Biochemist: The target is guanylate kinase from Chloroflexota, an enzyme that phosphorylates GMP. What is the site like?

Structural biologist: It spans helices and loops rich in arginine, including a glycine-rich loop. Every structure and binding outcome here comes from prediction, not measurement.

Biochemist: The target sequence is: MHIETGSTVPQPSDKSHLDTSHKRGLLFVLSAPSGTGKDTVIQALKAQGMDFHVVASVTTRAPRVGESEGNPYHFVNQDTFDQLVANDELLEYANVHGNWYGQPKQQIRDHLSQGRDVLLKIDVQGAATIRHKLSEAIFLFLVPGSFEELAYRLTRRQTETEDERQRRLLDAQTELAQRDHYDYVVENRQGYLDKAVEQVRAIILAEHCRTQPRYVTL

The starting minibinder, 67 residues long, is: MKFDPEKLEIAIAALEELVEDYKNGPFNDDVEEQVLADVYEAILEKSKFDKLEEMPLEELLEFLKSQ

Computed backbone of the complex, before any changes:
Amino acid sequence: MHIETGSTVPQPSDKSHLDTSHKRGLLFVLSAPSGTGKDTVIQALKAQGMDFHVVASVTTRAPRVGESEGNPYHFVNQDTFDQLVANDELLEYANVHGNWYGQPKQQIRDHLSQGRDVLLKIDVQGAATIRHKLSEAIFLFLVPGSFEELAYRLTRRQTETEDERQRRLLDAQTELAQRDHYDYVVENRQGYLDKAVEQVRAIILAEHCRTQPRYVTL
Amino acid sequence: MKFDPEKLEIAIAALEELVEDYKNGPFNDDVEEQVLADVYEAILEKSKFDKLEEMPLEELLEFLKSQ
């Protein structure tokens, strides 16, 4: 007689009880003026053992030497990209220097549904687009320690015309003006990378501690 | 300085391509940030990354090759 012996109290390893979990990942959107070091912050977070997925954008650009599918992009032809657009499968897309880039919704959904946080690197224009669509995403902006520091980083490594230099500096100034649209501003000052990483890590951890975490549906 | 050898090779290859791109025309600042992140991943003493980040790219490339 085996009527009630096995199911009055859920077991920790029972898959049906894990399936009732509402654990979901959070979407973090990261912007920074070029030269602020966003990719170094991301690598340092990973080196600390943080578990998050960095979105691999879809692009029509040909792979560079050393690149492969999914690393760092999903490389597609124009027809495939057009189909993704037509089917509303891209959260955001833009043409950059004659090549298309887009953020695949299904990649983001898959990781969030598995309880994994997702990090989307994007410029301020793309972030504004996403902000209108997903008000519950968490927006972080990295800034340099000073405009002089940023100007040095942007110009130290090339010979360029004065017009090109002024354009790049104006672009950076314009991007810095967008910081008030973000949920968090984190300074990545020269020599203080560990402080910036600590702050971003703290933000990620704290967002999961909210009584109502900022889950998105996309 | 001490580097992970495999990651150093990756960083050197990426930096060589970046330096060559800069000689041939407009560059992409996002690619530069990605290459510097590769250098960060390669250096074992992370606190010394700031010294590398300040170097001109051609100087950085020659330095890494000498390691």

The first trial combines Glu33Asp, Tyr40Arg and Leu57Lys in the binder. What do the original residues touch?

Structural biologist: Glu33 hydrogen-bonds to the target's backbone from Gly35 to Lys38 and forms a salt bridge with Lys38. Tyr40 lies against target Thr40, Gln43, Ala44 and Leu193, while Leu57 grazes Arg157. Predicted binding is weaker, and no reliable pose emerges. Aspartate may fall short of the loop, or arginine may replace the ring poorly, but the effects cannot be separated.

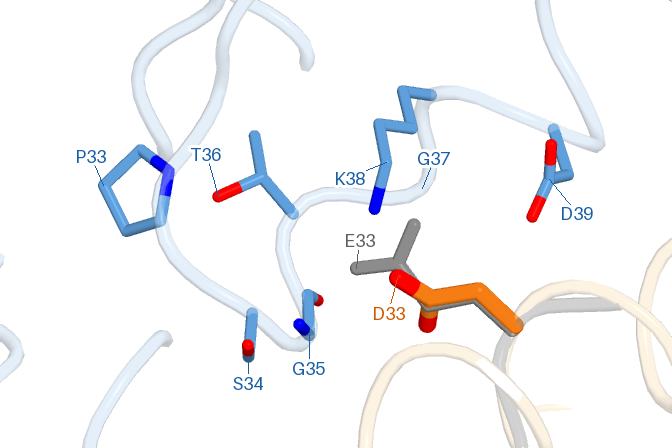
Glu33Asp overlaid on the earlier pose near target Pro33 to Asp39, with the old side chain gray, the new one orange and target residues blue. Dashes in these pictures mark polar contacts in a single prediction; the text goes by what most predictions agree on, which may be fewer bonds.

Biochemist: What about Glu41Ala, in the binder's second helix?

Structural biologist: Glu41 only brushes target Gln43. Predicted affinity increases, making this the current lead. Ala41 rests against Gln43, although Glu33 and Gln34 each lose some target contact. A small, helix-favoring residue probably fits better than a charge with no partner.

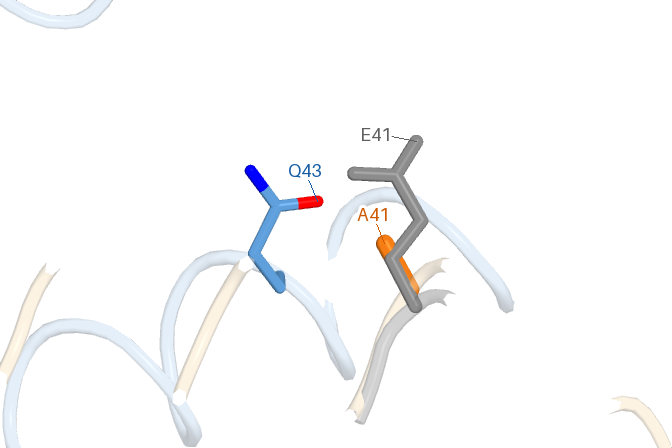
Glu41Ala beside target Gln43.

Biochemist: And Glu53Asp, in the third helix?

Structural biologist: Glu53 makes a backbone hydrogen bond with target Arg156. Computed binding goes down sharply, with no dependable pose. Since the charge is preserved, the contacts offer little explanation.

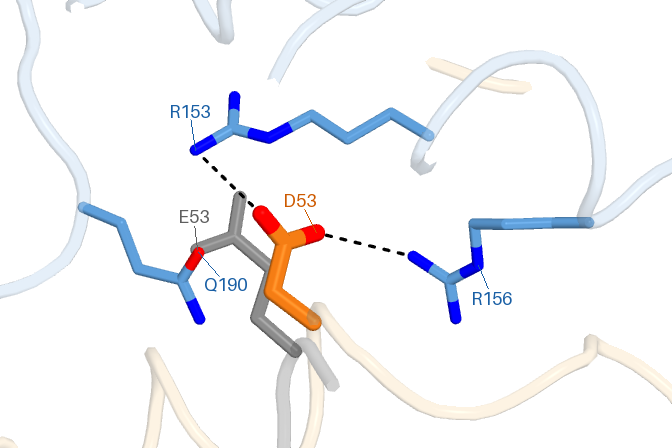
Glu53Asp with target Arg153, Arg156 and Gln190.

Biochemist: Does Phe27Tyr change anything?

Structural biologist: Phe27, in a binder loop, leans on target Arg157. Predicted binding is essentially unchanged, so phenylalanine stays. Tyrosine only skims Arg157, and its hydroxyl apparently adds little here.

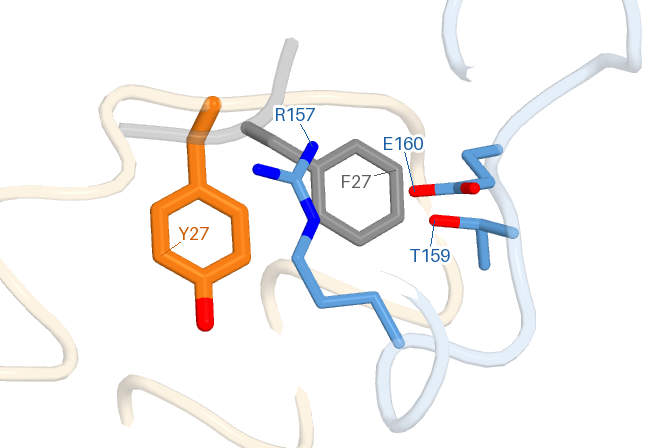
Phe27Tyr near target Arg157, Thr159 and Glu160.

Biochemist: How does Val31Ile fare?

Structural biologist: Val31, in the second helix, sits against target Arg64. Predicted affinity holds steady, and the replacement is not kept. Isoleucine meets the same arginine, so the extra carbon seems to gain nothing.

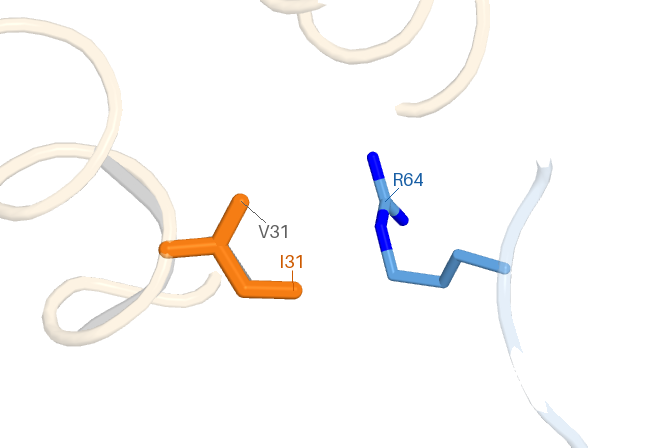
Val31Ile beside target Arg64.

Biochemist: What happens with Asp29Thr and Asp50Gln together?

Structural biologist: Asp29 contacts target Ser34 and forms salt bridges with Arg157 and Arg168, while Asp50 lies against Gly191. The pair is expected to reduce affinity greatly, and the binder's placement becomes uncertain. Losing the charge between those arginines is a plausible cause, though neither replacement is isolated.

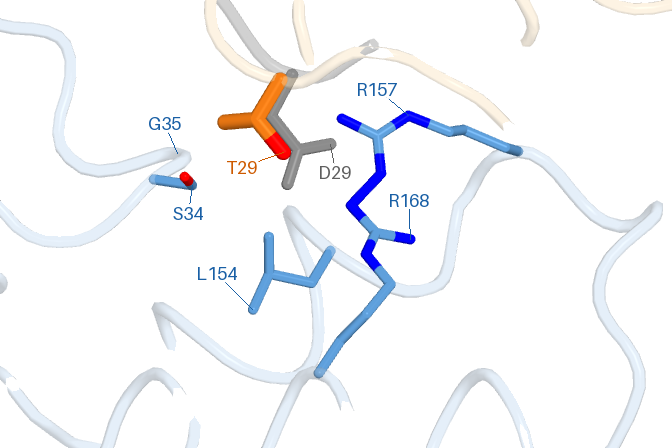
Asp29Thr overlaid on the earlier pose near target Ser34, Arg157 and Arg168.

Biochemist: And Ala37Ser with Phe49Ile and Asp50Lys?

Structural biologist: These positions touch target Asp39, Thr40 and Gly191, respectively. Predicted binding is much weaker, without a trustworthy pose. Serine favors helices less, isoleucine lacks the broad ring, and lysine adds positive charge to an arginine-rich site. Any of these could contribute.

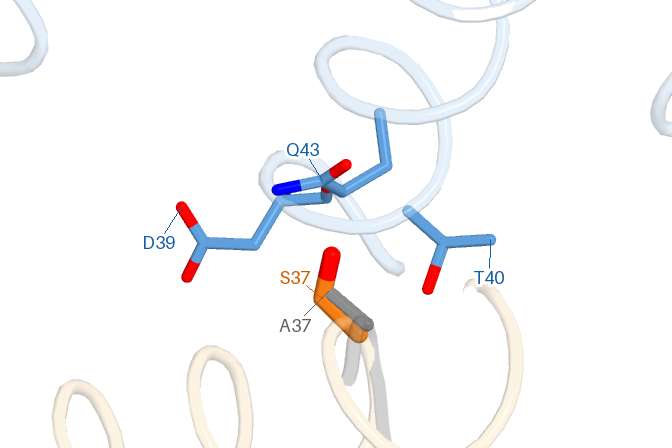
Ala37Ser overlaid on the earlier pose near target Asp39, Thr40 and Gln43.

Biochemist: Next come Glu17Asp, Asp29Asn and Glu32Arg.

Structural biologist: Glu17, in the first helix, pairs with target Arg64 and hydrogen-bonds to the Val65 backbone. Asp29 pairs with target Arg157 and Arg168, and Glu32 with Arg156 and Arg157. Computed binding goes down steeply, and no convincing complex forms. Shortening one acid, neutralizing another and reversing a third probably spoils the match to the arginines. The current lead still carries only Glu41Ala.

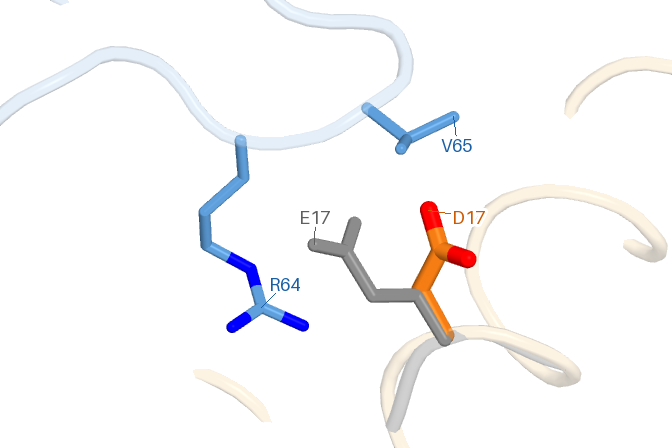
Glu17Asp overlaid on the earlier pose near target Arg64 and Val65.

Biochemist: What if Phe27Tyr and Glu53Asp are combined with Glu54Met?

Structural biologist: Phe27 and Glu53 contact target Arg157 and Arg156, as before. Glu54, in a loop, lightly touches Tyr152, Arg156 and Gln190. Predicted binding is stronger, and all three enter the current lead.

Tyr27 lies against target Arg157 and Arg168, and Asp53 forms salt bridges with Arg153 and Arg156. Met54 nestles against Tyr152, Arg153 and Gln190, with a backbone hydrogen bond to Tyr152. Elsewhere, binder Gln34 gains a hydrogen bond to target Tyr73. Methionine's flexible, nonpolar chain may help seat this region, but it is never tested alone. Asp53's effect evidently depends on the surrounding sequence.

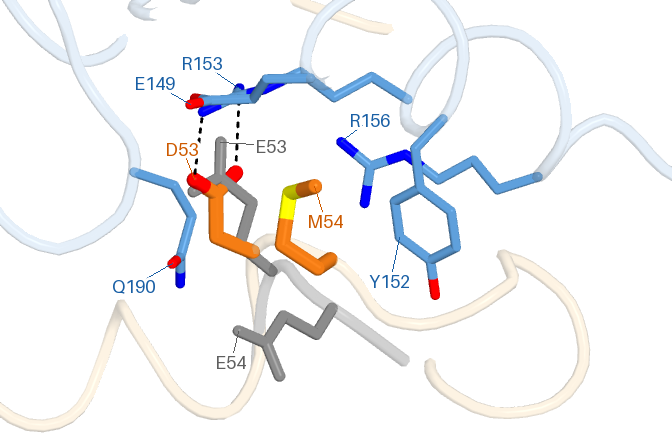
Glu54Met and Glu53Asp with target Tyr152, Arg153, Arg156 and Gln190.

Biochemist: How about Glu32Asp with Ala41Asn?

Structural biologist: Glu32 bridges target Arg156 and Arg157, and Ala41 now just reaches Gln43. Predicted affinity decreases markedly, leaving no reliable pose. The shorter acid may miss the arginines, or asparagine may unsettle the helix.

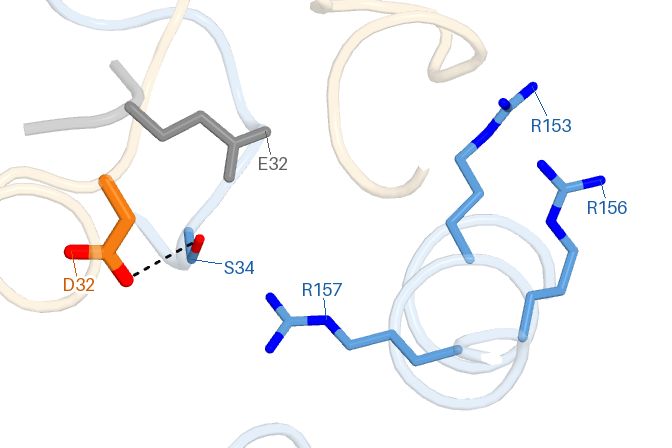
Glu32Asp near target Ser34, Arg153, Arg156 and Arg157.

Biochemist: Does Val31Ile behave differently in this background?

Structural biologist: Val31 still rests on target Arg64. Computed binding stays level, so valine remains. Isoleucine keeps that contact, again suggesting that either branched side chain serves.

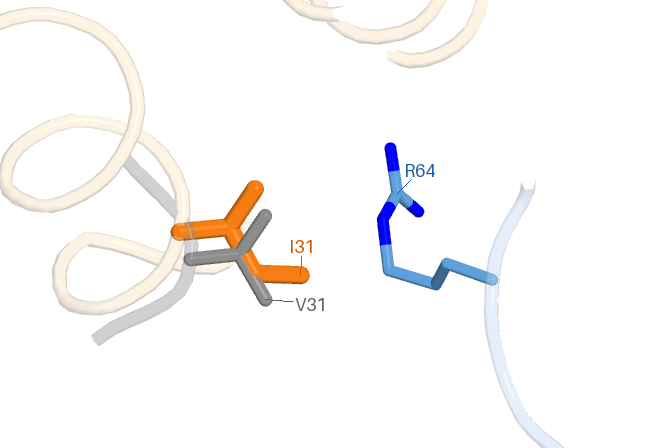
Val31Ile next to target Arg64.

Biochemist: And Pro26Glu with Val39Ile?

Structural biologist: Neither the binder's loop residue Pro26 nor its helical Val39 has a persistent target contact. The pair is expected to enhance affinity substantially, and it joins the current lead. The new residues have no lasting contacts either. However, Tyr27 leaves target Arg168, contacts Glu164 and hydrogen-bonds to the Thr159 backbone, while Gln34 loses its bond to Tyr73. A looser loop or better internal packing might be responsible, but direct contacts do not explain the gain.

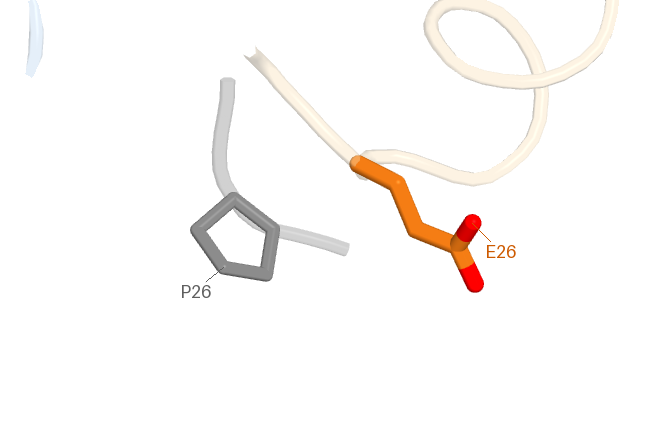
Pro26Glu, with no target residue close enough to draw.

Biochemist: What do Glu17Ser, Ala37Val and Asp50Glu do?

Structural biologist: Glu17 holds target Arg64 and Val65, and Ala37 sits on Asp39. Asp50 touches Gly191 and makes a backbone hydrogen bond with Gln190. Predicted binding is far weaker. Glu50 adds hydrogen bonds to the target backbone from Gly191 to Leu193, and Val37 also reaches Gln43. But Ser17 loses contact, Tyr27 leaves Arg157, and Glu33 gives up bonds to the Thr36 and Lys38 backbone. Those losses seem to outweigh the additions.

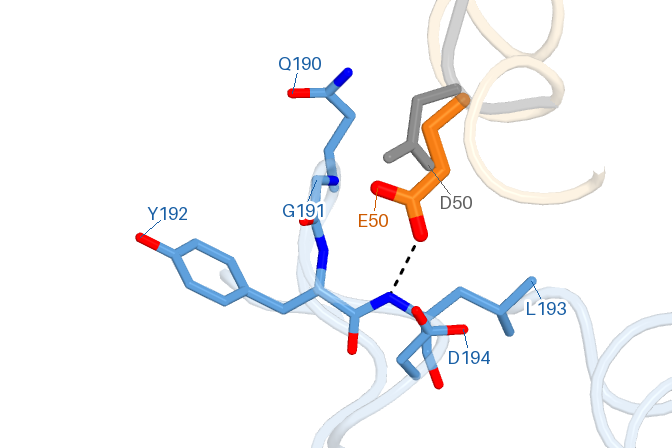
Asp50Glu alongside target Gln190 to Asp194.

Biochemist: Consider Glu32Gln, Leu36Phe and Leu57Ile.

Structural biologist: Glu32 forms a salt bridge with target Arg157, and both leucines lie against Arg156. Computed binding goes down a long way. The binder adopts another pose, with Gln32 and Ile57 against target Ser34 and Phe36 lacking a stable contact. Lost charge and altered shape could both dislodge it from the arginines.

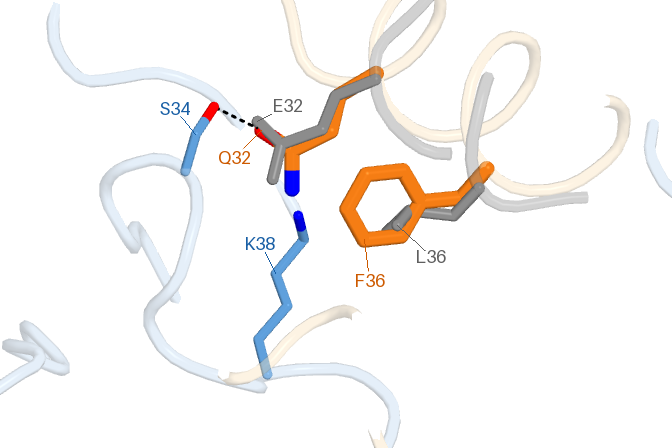
Glu32Gln and Leu36Phe near target Ser34 and Lys38, with the old binder overlaid on the new pose.

Biochemist: What about Tyr22Trp with Glu33Lys?

Structural biologist: Tyr22, in the first helix, hydrogen-bonds to target Arg157 and, through its backbone, to Thr159. Glu33 occupies the glycine-rich loop beside target Lys38. Predicted affinity decreases drastically, and no pose is credible. Backbone NH groups and a lysine suit an anion, so charge reversal is the likelier cause, though tryptophan also removes a hydroxyl.

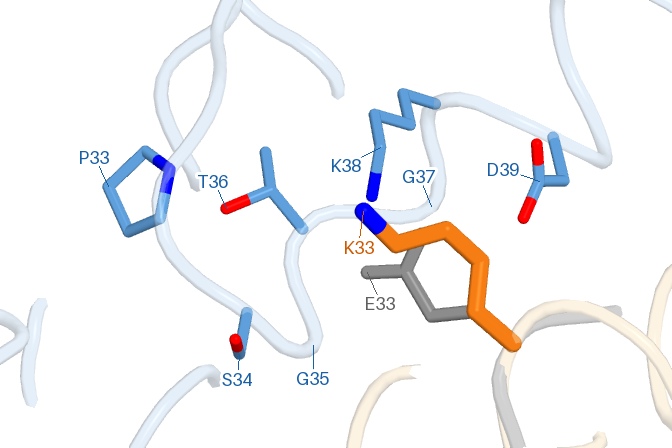
Glu33Lys overlaid on the earlier pose near target Pro33 to Asp39.

Biochemist: And Asp38Lys, in the binder's second helix?

Structural biologist: Asp38 has no consistent target contact. Predicted binding is stronger, so the replacement is kept. The new lysine hydrogen-bonds to the backbone of target Gly66, and binder Gln34 regains its bond to Tyr73. Lysine's length probably lets it reach a carbonyl, to which aspartate cannot donate a hydrogen bond.

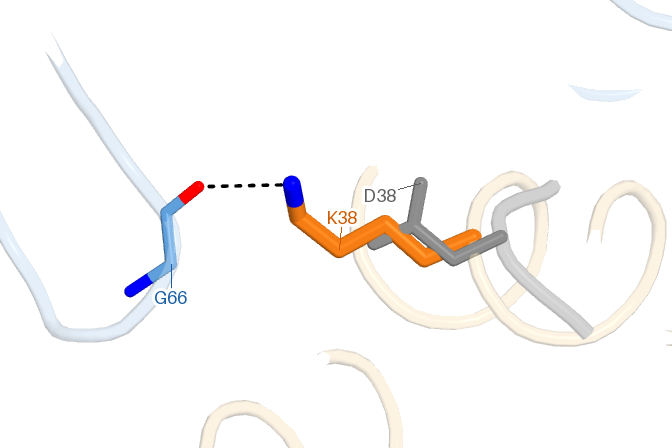
Asp38Lys beside target Gly66.

Biochemist: Which design comes out best overall?

Structural biologist: The one carrying Pro26Glu, Phe27Tyr, Asp38Lys, Val39Ile, Glu41Ala, Glu53Asp and Glu54Met. Its predicted binding is much stronger than the starting design's, and its interface is modelled with confidence.

Its sequence is: MKFDPEKLEIAIAALEELVEDYKNGEYNDDVEEQVLAKIYAAILEKSKFDKLDMMPLEELLEFLKSQ

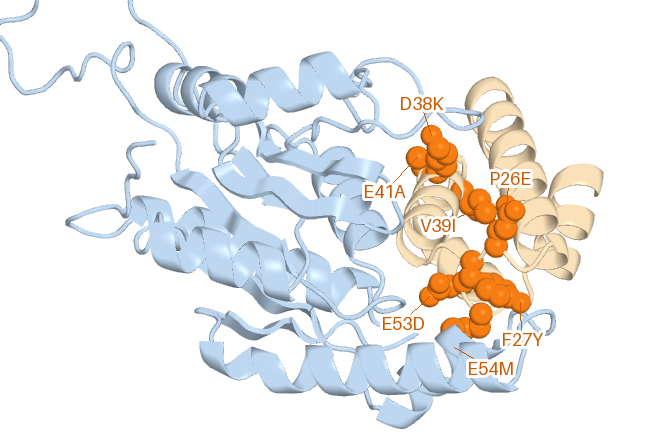
The final complex, with the target pale blue, the binder pale orange and side chains that differ from the start as orange spheres.

Biochemist: So what does this target want from a binder?

Structural biologist: The predictions favor acids facing its positive groups: Glu33 in the glycine-rich loop, Asp30 at target Lys38, Glu17 and Asp21 at Arg64, Asp29 and Glu32 toward Arg168 and Arg157, and Asp53 at Arg156 when accompanied by Tyr27 and Met54.

Around these, they favor rings at binder positions 22, 27, 40 and 49, methionine against target Tyr152, alanines at 37 and 41, and lysine reaching target Gly66. Binder position 31 accepts valine or isoleucine, and the Glu26 and Ile39 pair appears to help indirectly.

They argue against shortening, neutralizing or reversing the acids at binder positions 17, 29, 32 and 33, and against trading those anchors for extra contacts elsewhere. Those warnings come from combined replacements, so each position's individual share remains uncertain.